The site on this target, a DUF6434 domain-containing protein from Pseudomonadota, poses a mixed chemical problem. Arginines and a lysine sit among polar side chains, exposed backbone and a few nonpolar residues, spread over helices and loops. A binder has to cover this surface while compensating each polar group for the water it displaces.

Target sequence: METDWHSSSLTRSTIIDKNYKNTQNVRRFMIKECGENFRFNREFMIWISNATPKNLGDVVDEWKRRYKR

Starting helical minibinder: SREMRRIARRFYREVRGFLEDAIEFLRGYAENPEELVRSLERRAREIVRDFERAARRAESARELRREFERLNRRLDRTVARHMERVERARRQ

Here is the predicted structure of the unmutated complex.
Amino acid sequence: METDWHSSSLTRSTIIDKNYKNTQNVRRFMIKECGENFRFNREFMIWISNATPKNLGDVVDEWKRRYKR
Amino acid sequence: SREMRRIARRFYREVRGFLEDAIEFLRGYAENPEELVRSLERRAREIVRDFERAARRAESARELRREFERLNRRLDRTVARHMERVERARRQ
Repeated sequence: METDWHSSSLTRSTIIDKNYKNTQNVRRFMIKECGENFRFNREFMIWISNATPKNLGDVVDEWKRRYKR
Repeated sequence: SREMRRIARRFYREVRGFLEDAIEFLRGYAENPEELVRSLERRAREIVRDFERAARRAESARELRREFERLNRRLDRTVARHMERVERARRQ
């Protein structure tokens, strides 16, 4: 099953598939989970691409590890 | 209407936030980013103008929300294309 990264309801368990894109929908999800300071900064987007996180929960946890105490 | 004004403010805020993130990526990762940045900014302005036209013609908040999401998809695709072009070039 492929996620529609532009409009699907996203959760921590949503699997990151080959169609993943850094979209407004993902940005909204990340702001909800991580706060208004969330940004798709360059280093973080490169990490998503290279580390191939399993799901959005991994992405949330890594952002918090890097940019929040 | 109040609801439609709220939808419009959200659209502008979200477009600006995403565009700023995308521009930061292009400037930090592309070798010659300014042409790409200008291209992305031009396309984003087109999307904002289309939203403004849709807002003037919309008869309901529901109709305006549909246009909001349609234009967000267009912005998503535009940003993805610009980022993918840079990522592909650097992997070579």

All structures here are computed, and every effect on binding is a prediction drawn from them, not a measurement. The binder meets the target with helices 1 and 3. Each design applies one or more swaps to the current lead, the best binder so far, which is initially the starting sequence.

The first design pairs D21V with G28Y in helix 1. Binder D21 forms salt bridges with target R27 and R39 and a hydrogen bond to the F40 backbone, while the backbone of binder G28 hydrogen-bonds to target R42. Think of the pair as a large downgrade to predicted binding. The model finds no dependable placement for the variant. Valine cannot supply the polar contacts of aspartate, and tyrosine may crowd the space around glycine, so either swap could be responsible.

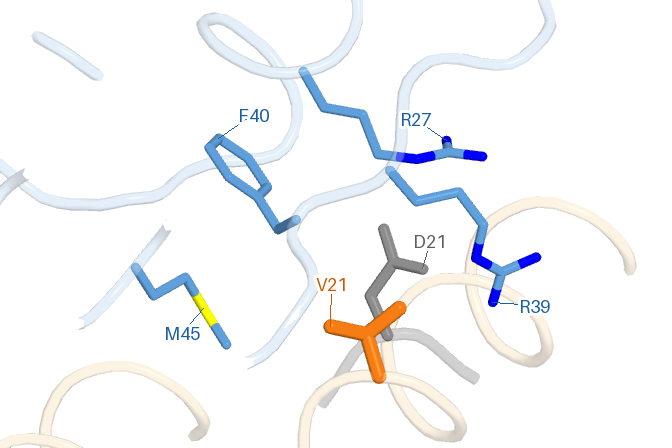
D21V beside target R27, R39, F40 and M45, with the old side chain in gray, the new one in orange and target residues in blue. Each close-up shows one of several predicted models, with close polar atoms joined by dashes; the discussion ignores those that don't recur across predictions.

The next design combines D21G, at that same aspartate, with N72Y in helix 3, where asparagine rests against target Q24. With these swaps, the binder is predicted to bind far less readily. Its docking is again uncertain. The missing carboxylate is a plausible shared cause, although glycine can also destabilize a helix and the new tyrosine may not fit.

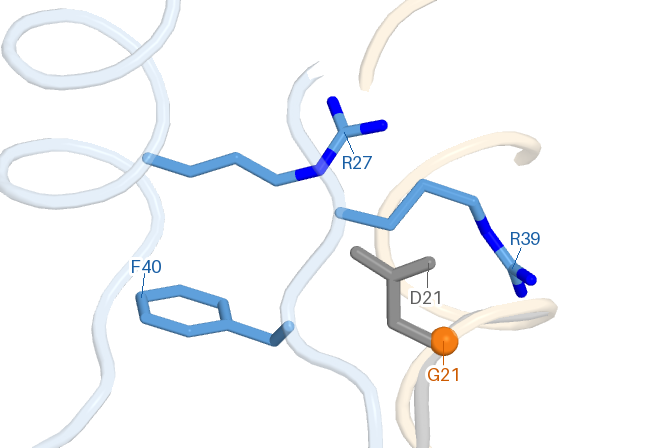
D21G, overlaid on the earlier design's pose, with target R27, R39 and F40.

D76H alters a helix 3 aspartate that lies against target H6 and T23 and hydrogen-bonds to H6 and the Q24 backbone. Binding-wise, the D76H variant is predicted to be severely impaired. No reliable complex emerges. A bulkier, mostly neutral ring probably cannot reproduce the hydrogen bonding of a compact carboxylate.

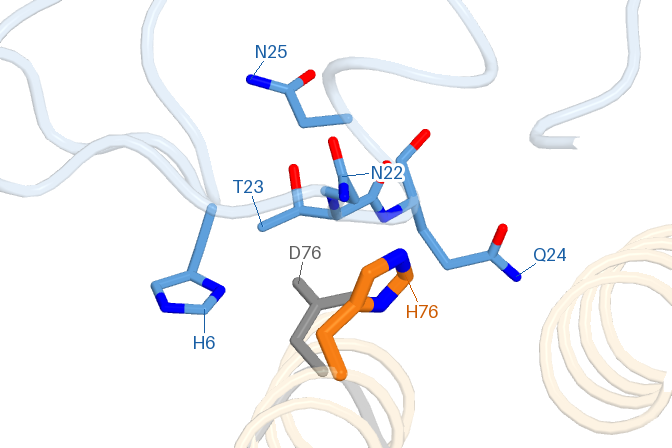
D76H, overlaid on the earlier design's pose, with target H6, N22, T23, Q24 and N25.

F18W enlarges the helix 1 ring that sits among target N22, T23, Q24, R27 and F40. In the model, F18W renders the binder far more potent at binding the target, and this design becomes the current lead. Tryptophan touches the same residues, while binder E14 gains packing against target Q24 and the backbone of binder G17 gains a hydrogen bond to target R27. The broader indole likely fills this partly polar patch more completely.

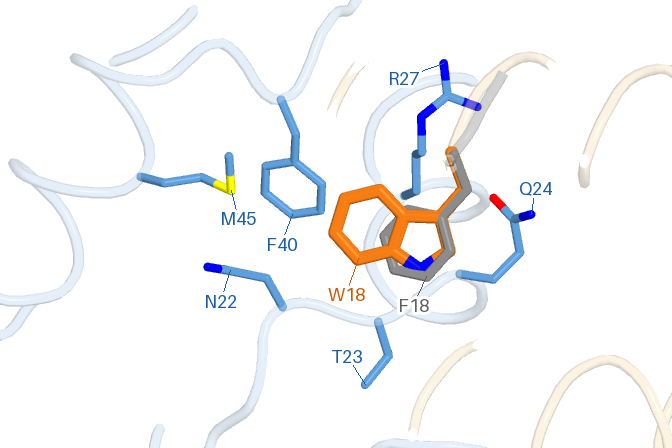
F18W among target N22, T23, Q24, R27, F40 and M45.

With W18 carried forward, D21E lengthens the acid that engages target R27, R39 and the F40 backbone. So, the D21E variant versus the current lead: they are predicted to bind about the same, and D21 stays. Glutamate keeps the target R27 salt bridge and the F40 hydrogen bond but only packs against R39, and binder G17 loses its hydrogen bond. The position appears to accept an acid of either length.

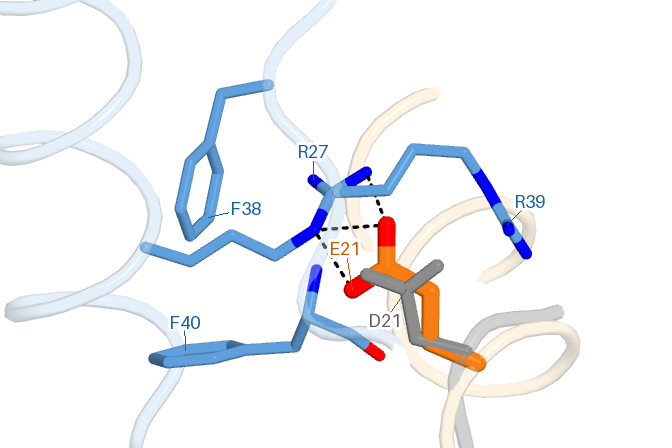
D21E with target R27, F38, R39 and F40.

E14Y and E69Q replace acids on helices 1 and 3 that both form salt bridges with target R28. Binder E14 also packs against target Q24 and shares a backbone hydrogen bond with it. Provided both swaps are present, the binder's hold on the target is expected to loosen sharply. The modeled arrangement is too uncertain to read. Leaving target R28 without either counter-charge is a likely cause, though the swaps cannot be weighed separately.

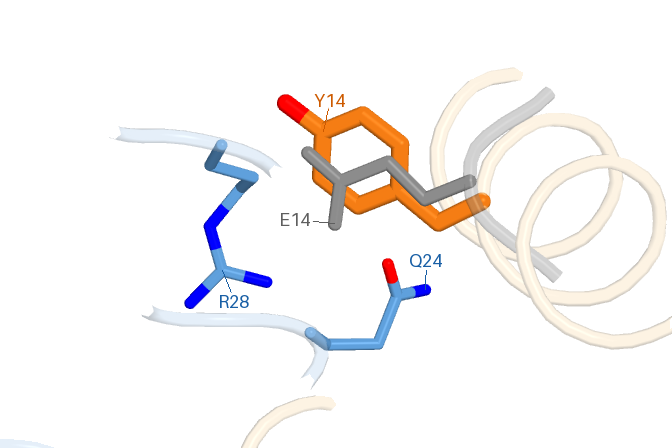
E14Y with target Q24 and R28.

Y12D puts an acid in place of a helix 1 tyrosine that has no lasting contact with the target. Think of Y12D as a neutral swap for predicted binding, and one that is not kept. Aspartate finds no partner either, and the hydrogen bond from binder G17 to target R27 drops out at little apparent cost. Negative charge this far from the target's arginines seems to add nothing.

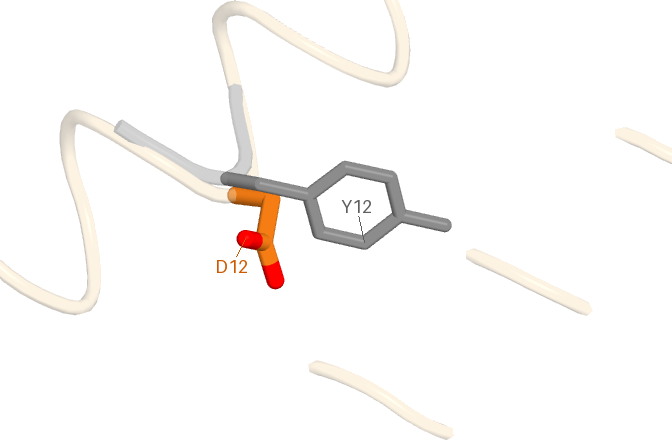
Y12D, with no target residue near enough to draw.

F68K and N72G both fall in helix 3, where binder F68 grazes target R28 and binder N72 leans on target Q24. After these swaps, the modeled binder binds much less readily. Lysine makes no consistent contact, and glycine hardly reaches target Q24. Binder E14 also loses its packing, and binder E69 its salt bridge to target R28. A positive charge near that arginine, a more flexible helix, or both may unsettle the region.

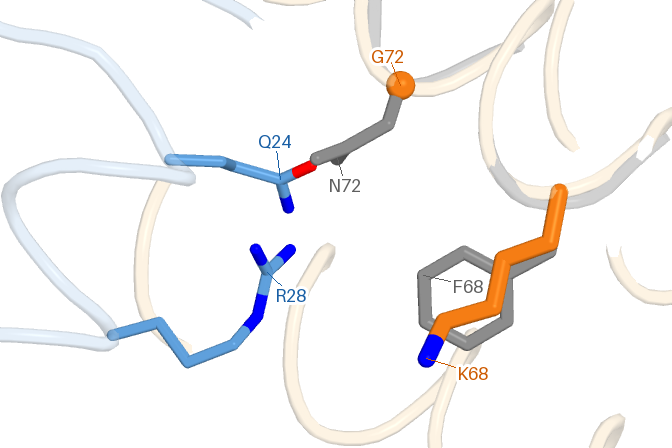
N72G and F68K with target Q24 and R28.

F25W enlarges another helix 1 ring, this one lying against target R42 and M45. Binding-wise, the F25W variant is computed to be impaired. Tryptophan reaches the same partners, and binder G17 loses its bond to target R27. Neutral designs lose that bond too, so the contacts do not explain the decline; the indole may simply fit less comfortably.

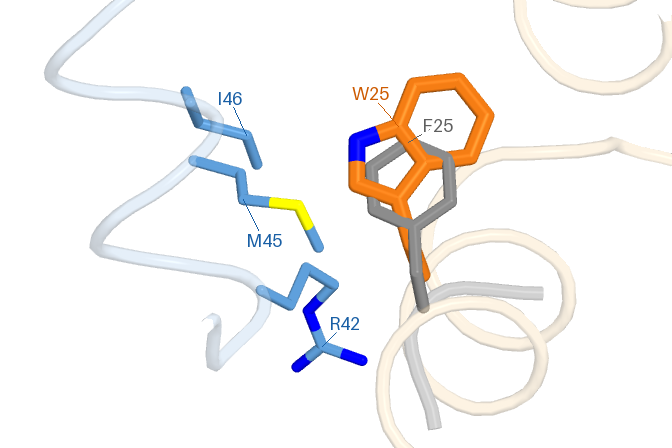
F25W with target R42, M45 and I46.

E24K reverses the charge of a helix 1 residue that forms a salt bridge with target R39. By prediction, E24K renders the binder neither more nor less potent at binding, and the current lead stands. The lysine sits near the like charge of target R39, but binder E20 takes up a salt bridge to that arginine, which probably compensates. The binder G17 hydrogen bond is again absent.

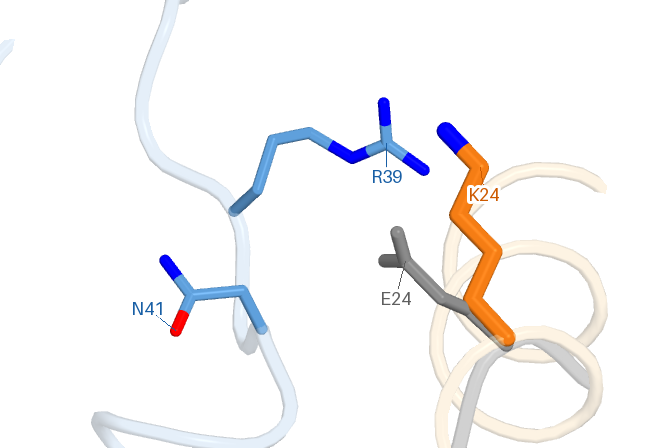
E24K with target R39 and N41.

E69D shortens the acid paired with target R28, and D76Q puts a longer amide where aspartate engages target H6, T23 and the Q24 backbone. So, this variant versus the current lead: the variant is predicted to bind far more weakly. It settles into no trustworthy pose. The D76H result makes position 76 a reasonable suspect, but reduced reach at position 69 could contribute.

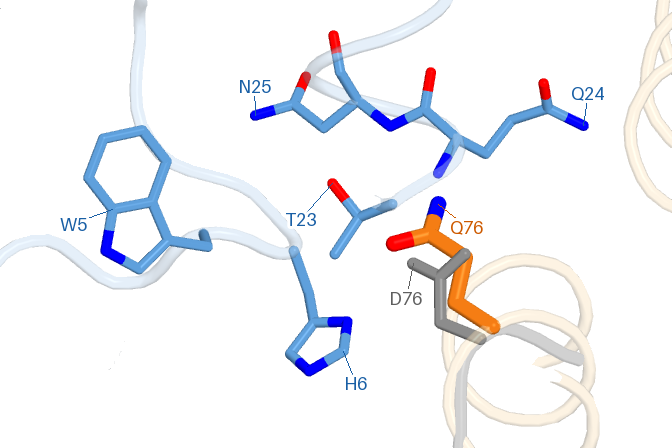
D76Q, overlaid on the earlier design's pose, with target W5, H6, T23, Q24 and N25.

W18Q trades the indole lying among target N22, T23, Q24, R27 and F40 for a smaller polar side chain. With W18Q present, the binder's modeled hold loosens greatly. Glutamine retains only target Q24, and binder E14 stops packing against that residue. Binder A80 picks up target K21, apparently too little to offset the nonpolar surface given up at position 18.

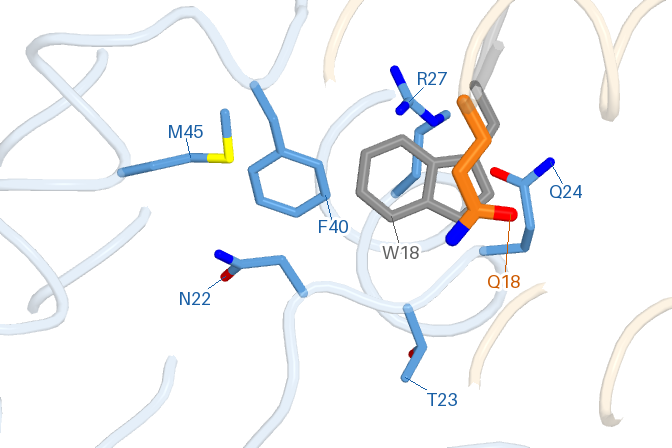
W18Q among target N22, T23, Q24, R27, F40 and M45.

D76N keeps the shape but removes the charge of the aspartate bonded to target H6 and the Q24 backbone. Think of D76N as a major downgrade to computed binding. Asparagine makes the same local contacts, although binder W18 slips from target T23 and R27 and binder E14 no longer packs against target Q24. The charge itself probably matters, since a carboxylate generally accepts stronger hydrogen bonds than an amide.

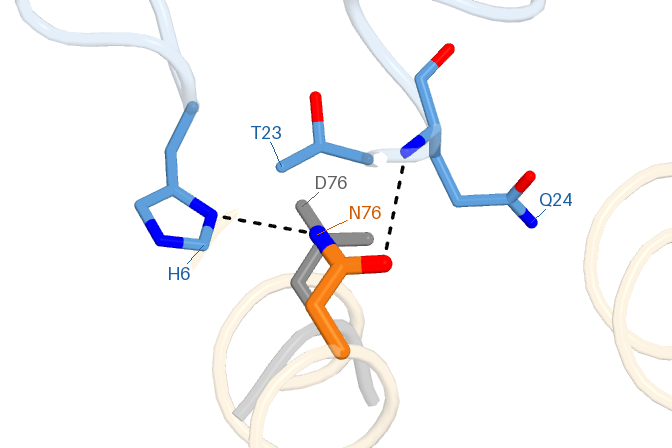
D76N with target H6, T23 and Q24.

Y29E and R73K come together. Binder Y29, late in helix 1, touches target I46, while binder R73 in helix 3 forms a salt bridge with target D4, packs against H6 and hydrogen-bonds to S7. With both swaps, the binder is predicted to bind far more readily, and this design becomes the current lead. Binder E29 keeps target I46 and adds packing and a salt bridge with R42, whereas binder K73 retains only target H6. Target Q24 gains a hydrogen bond from binder N72 and packing from binder D76, but loses packing from binder E14. Binder W18 now lies against target N22, Q24, F40 and M45. The new charge pair is an attractive explanation, though this design cannot divide the credit.

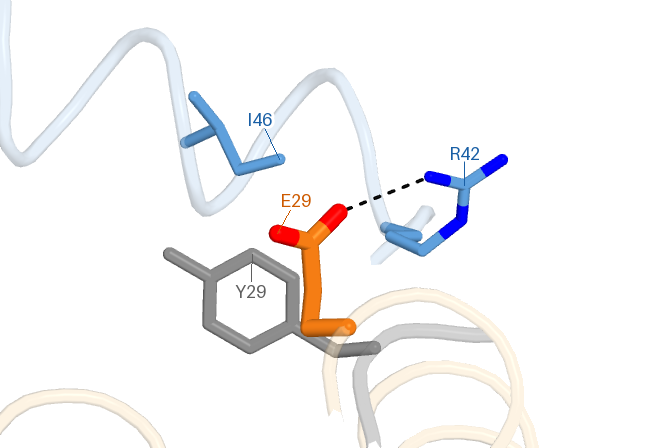
Y29E with target R42 and I46.

Building on W18, E29 and K73, the next design adds I23E and F68A. Binder I23 has no regular target partner, and binder F68 only brushes target R28. Binding-wise, the variant is essentially unchanged in the model, and neither swap is kept. Neither new residue engages the target. The ring at position 68 looks dispensable, which suggests that the earlier F68K and N72G loss comes from the lysine or the glycine.

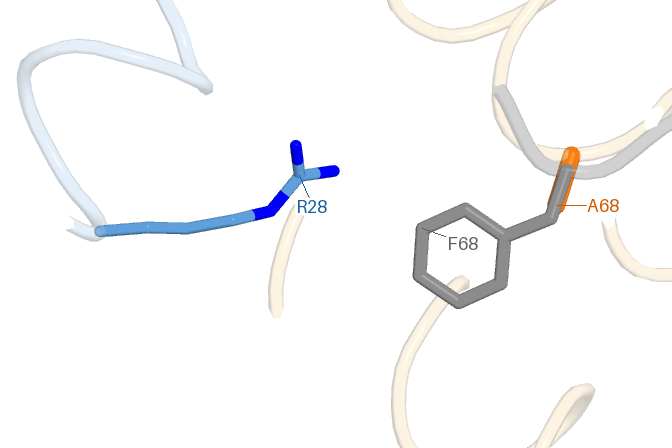
F68A with target R28.

W18M replaces the indole against target N22, Q24, F40 and M45, while N32D changes a binder loop residue with no stable target contact. The pair leaves the binder's predicted potency about where it is, so the current lead stays. Methionine touches target T23 and Q24, binder A80 reaches target K21, and binder D32 remains unengaged. Set beside W18Q, this suggests that nonpolar bulk matters more than aromaticity, although the background differs and a second swap is present.

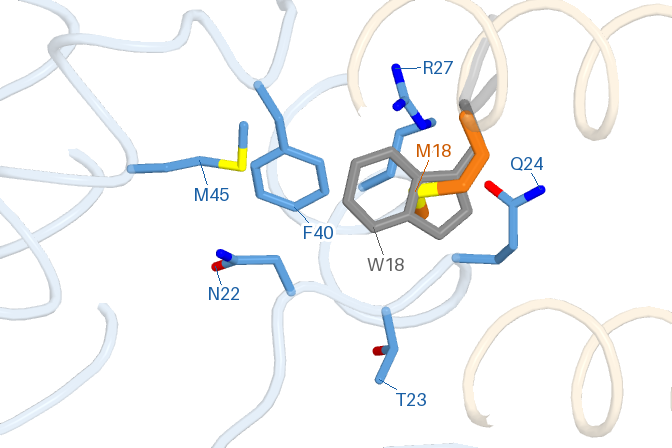
W18M among target N22, T23, Q24, R27, F40 and M45.

G17R adds a long cationic side chain to helix 1, where glycine just skims target R27. So, the G17R variant versus the current lead: they are expected to bind about equally, and glycine stays. The arginine forms a salt bridge with target E36. The costs of ordering and desolvating it may cancel that gain.

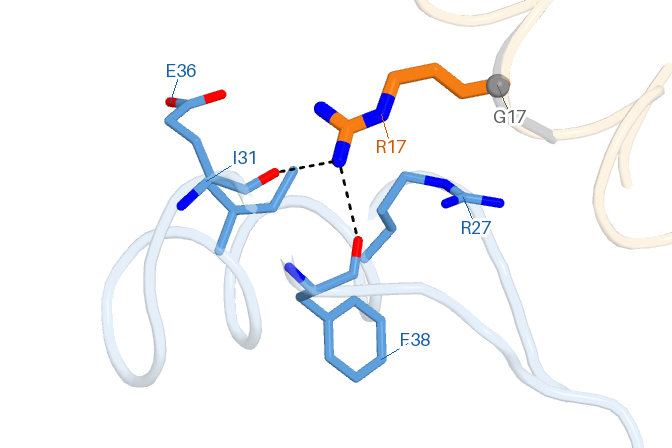
G17R with target R27, I31, E36 and F38.

E29L puts a nonpolar side chain in place of the glutamate that rests on target R42 and I46 and pairs with the charge of R42. Provided E29L is present, the binder's hold is predicted to loosen a great deal. Leucine keeps both packing partners, but the salt bridge disappears, as does the hydrogen bond from binder N72 to target Q24. This single swap supports the inference that charge at position 29 supplies something packing cannot.

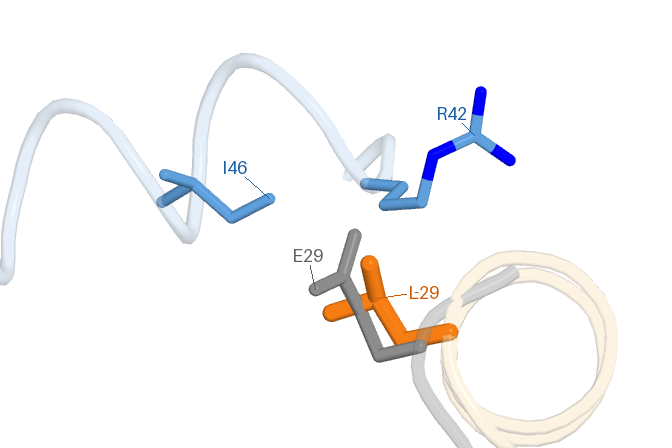
E29L with target R42 and I46.

F25H changes the ring against target R42 and M45, and E69D shortens the acid that reaches target R28. Think of the pair as a downgrade to predicted binding. Histidine keeps only target M45, aspartate has no steady partner, and binder N72 stops packing against target Q24. Both a smaller, more polar ring and an acid that falls short could account for the loss.

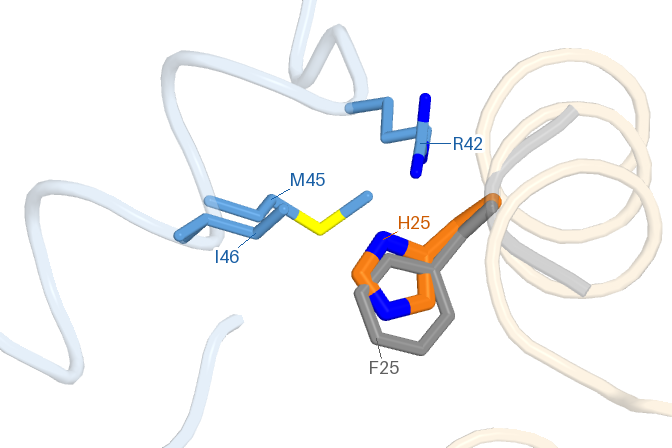
F25H with target R42, M45 and I46.

The best design overall carries F18W, Y29E and R73K. Its interface is modeled with confidence, and it is predicted to bind far better than the starting binder.

Final sequence: SREMRRIARRFYREVRGWLEDAIEFLRGEAENPEELVRSLERRAREIVRDFERAARRAESARELRREFERLNKRLDRTVARHMERVERARRQ

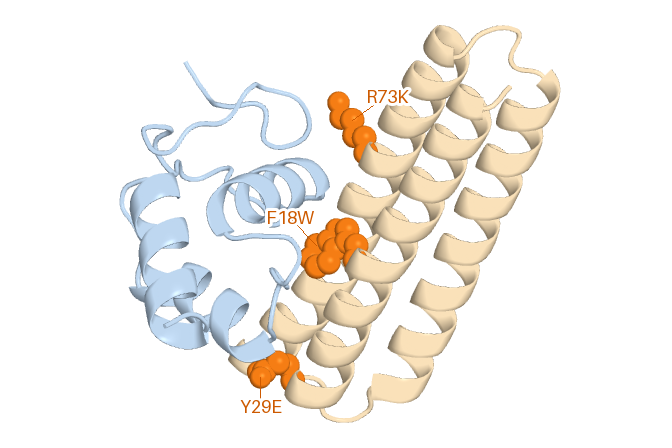
The whole final complex, with the target in pale blue, the binder in pale orange and side chains that differ from the start as orange spheres.

For this target, the predictions favor nonpolar packing surrounded by well-placed acids. On binder helix 1, they favor tryptophan at position 18, with methionine apparently tolerated, and phenylalanine at 25 against target R42 and M45. They favor aspartate or glutamate at binder position 21, facing target R27, R39 and the F40 backbone, and glutamate at 29 to pair with target R42. On helix 3, the clearest preference is for aspartate at 76, against target H6 and the Q24 backbone. Paired swaps give less direct support to binder E14 and E69 around target R28, binder N72 at target Q24, and binder K73 at target H6.

The predictions argue against removing the charge at binder position 29 or 76, and probably at 21, as well as against glutamine at 18 and a larger ring at 25. Binder positions 12, 17, 23, 24 and 32 tolerate the swaps tried, and 68 tolerates alanine. An extra charge or salt bridge is not enough by itself to improve modeled binding: the acids with the strongest support both pack against the target and make a specific polar contact with it.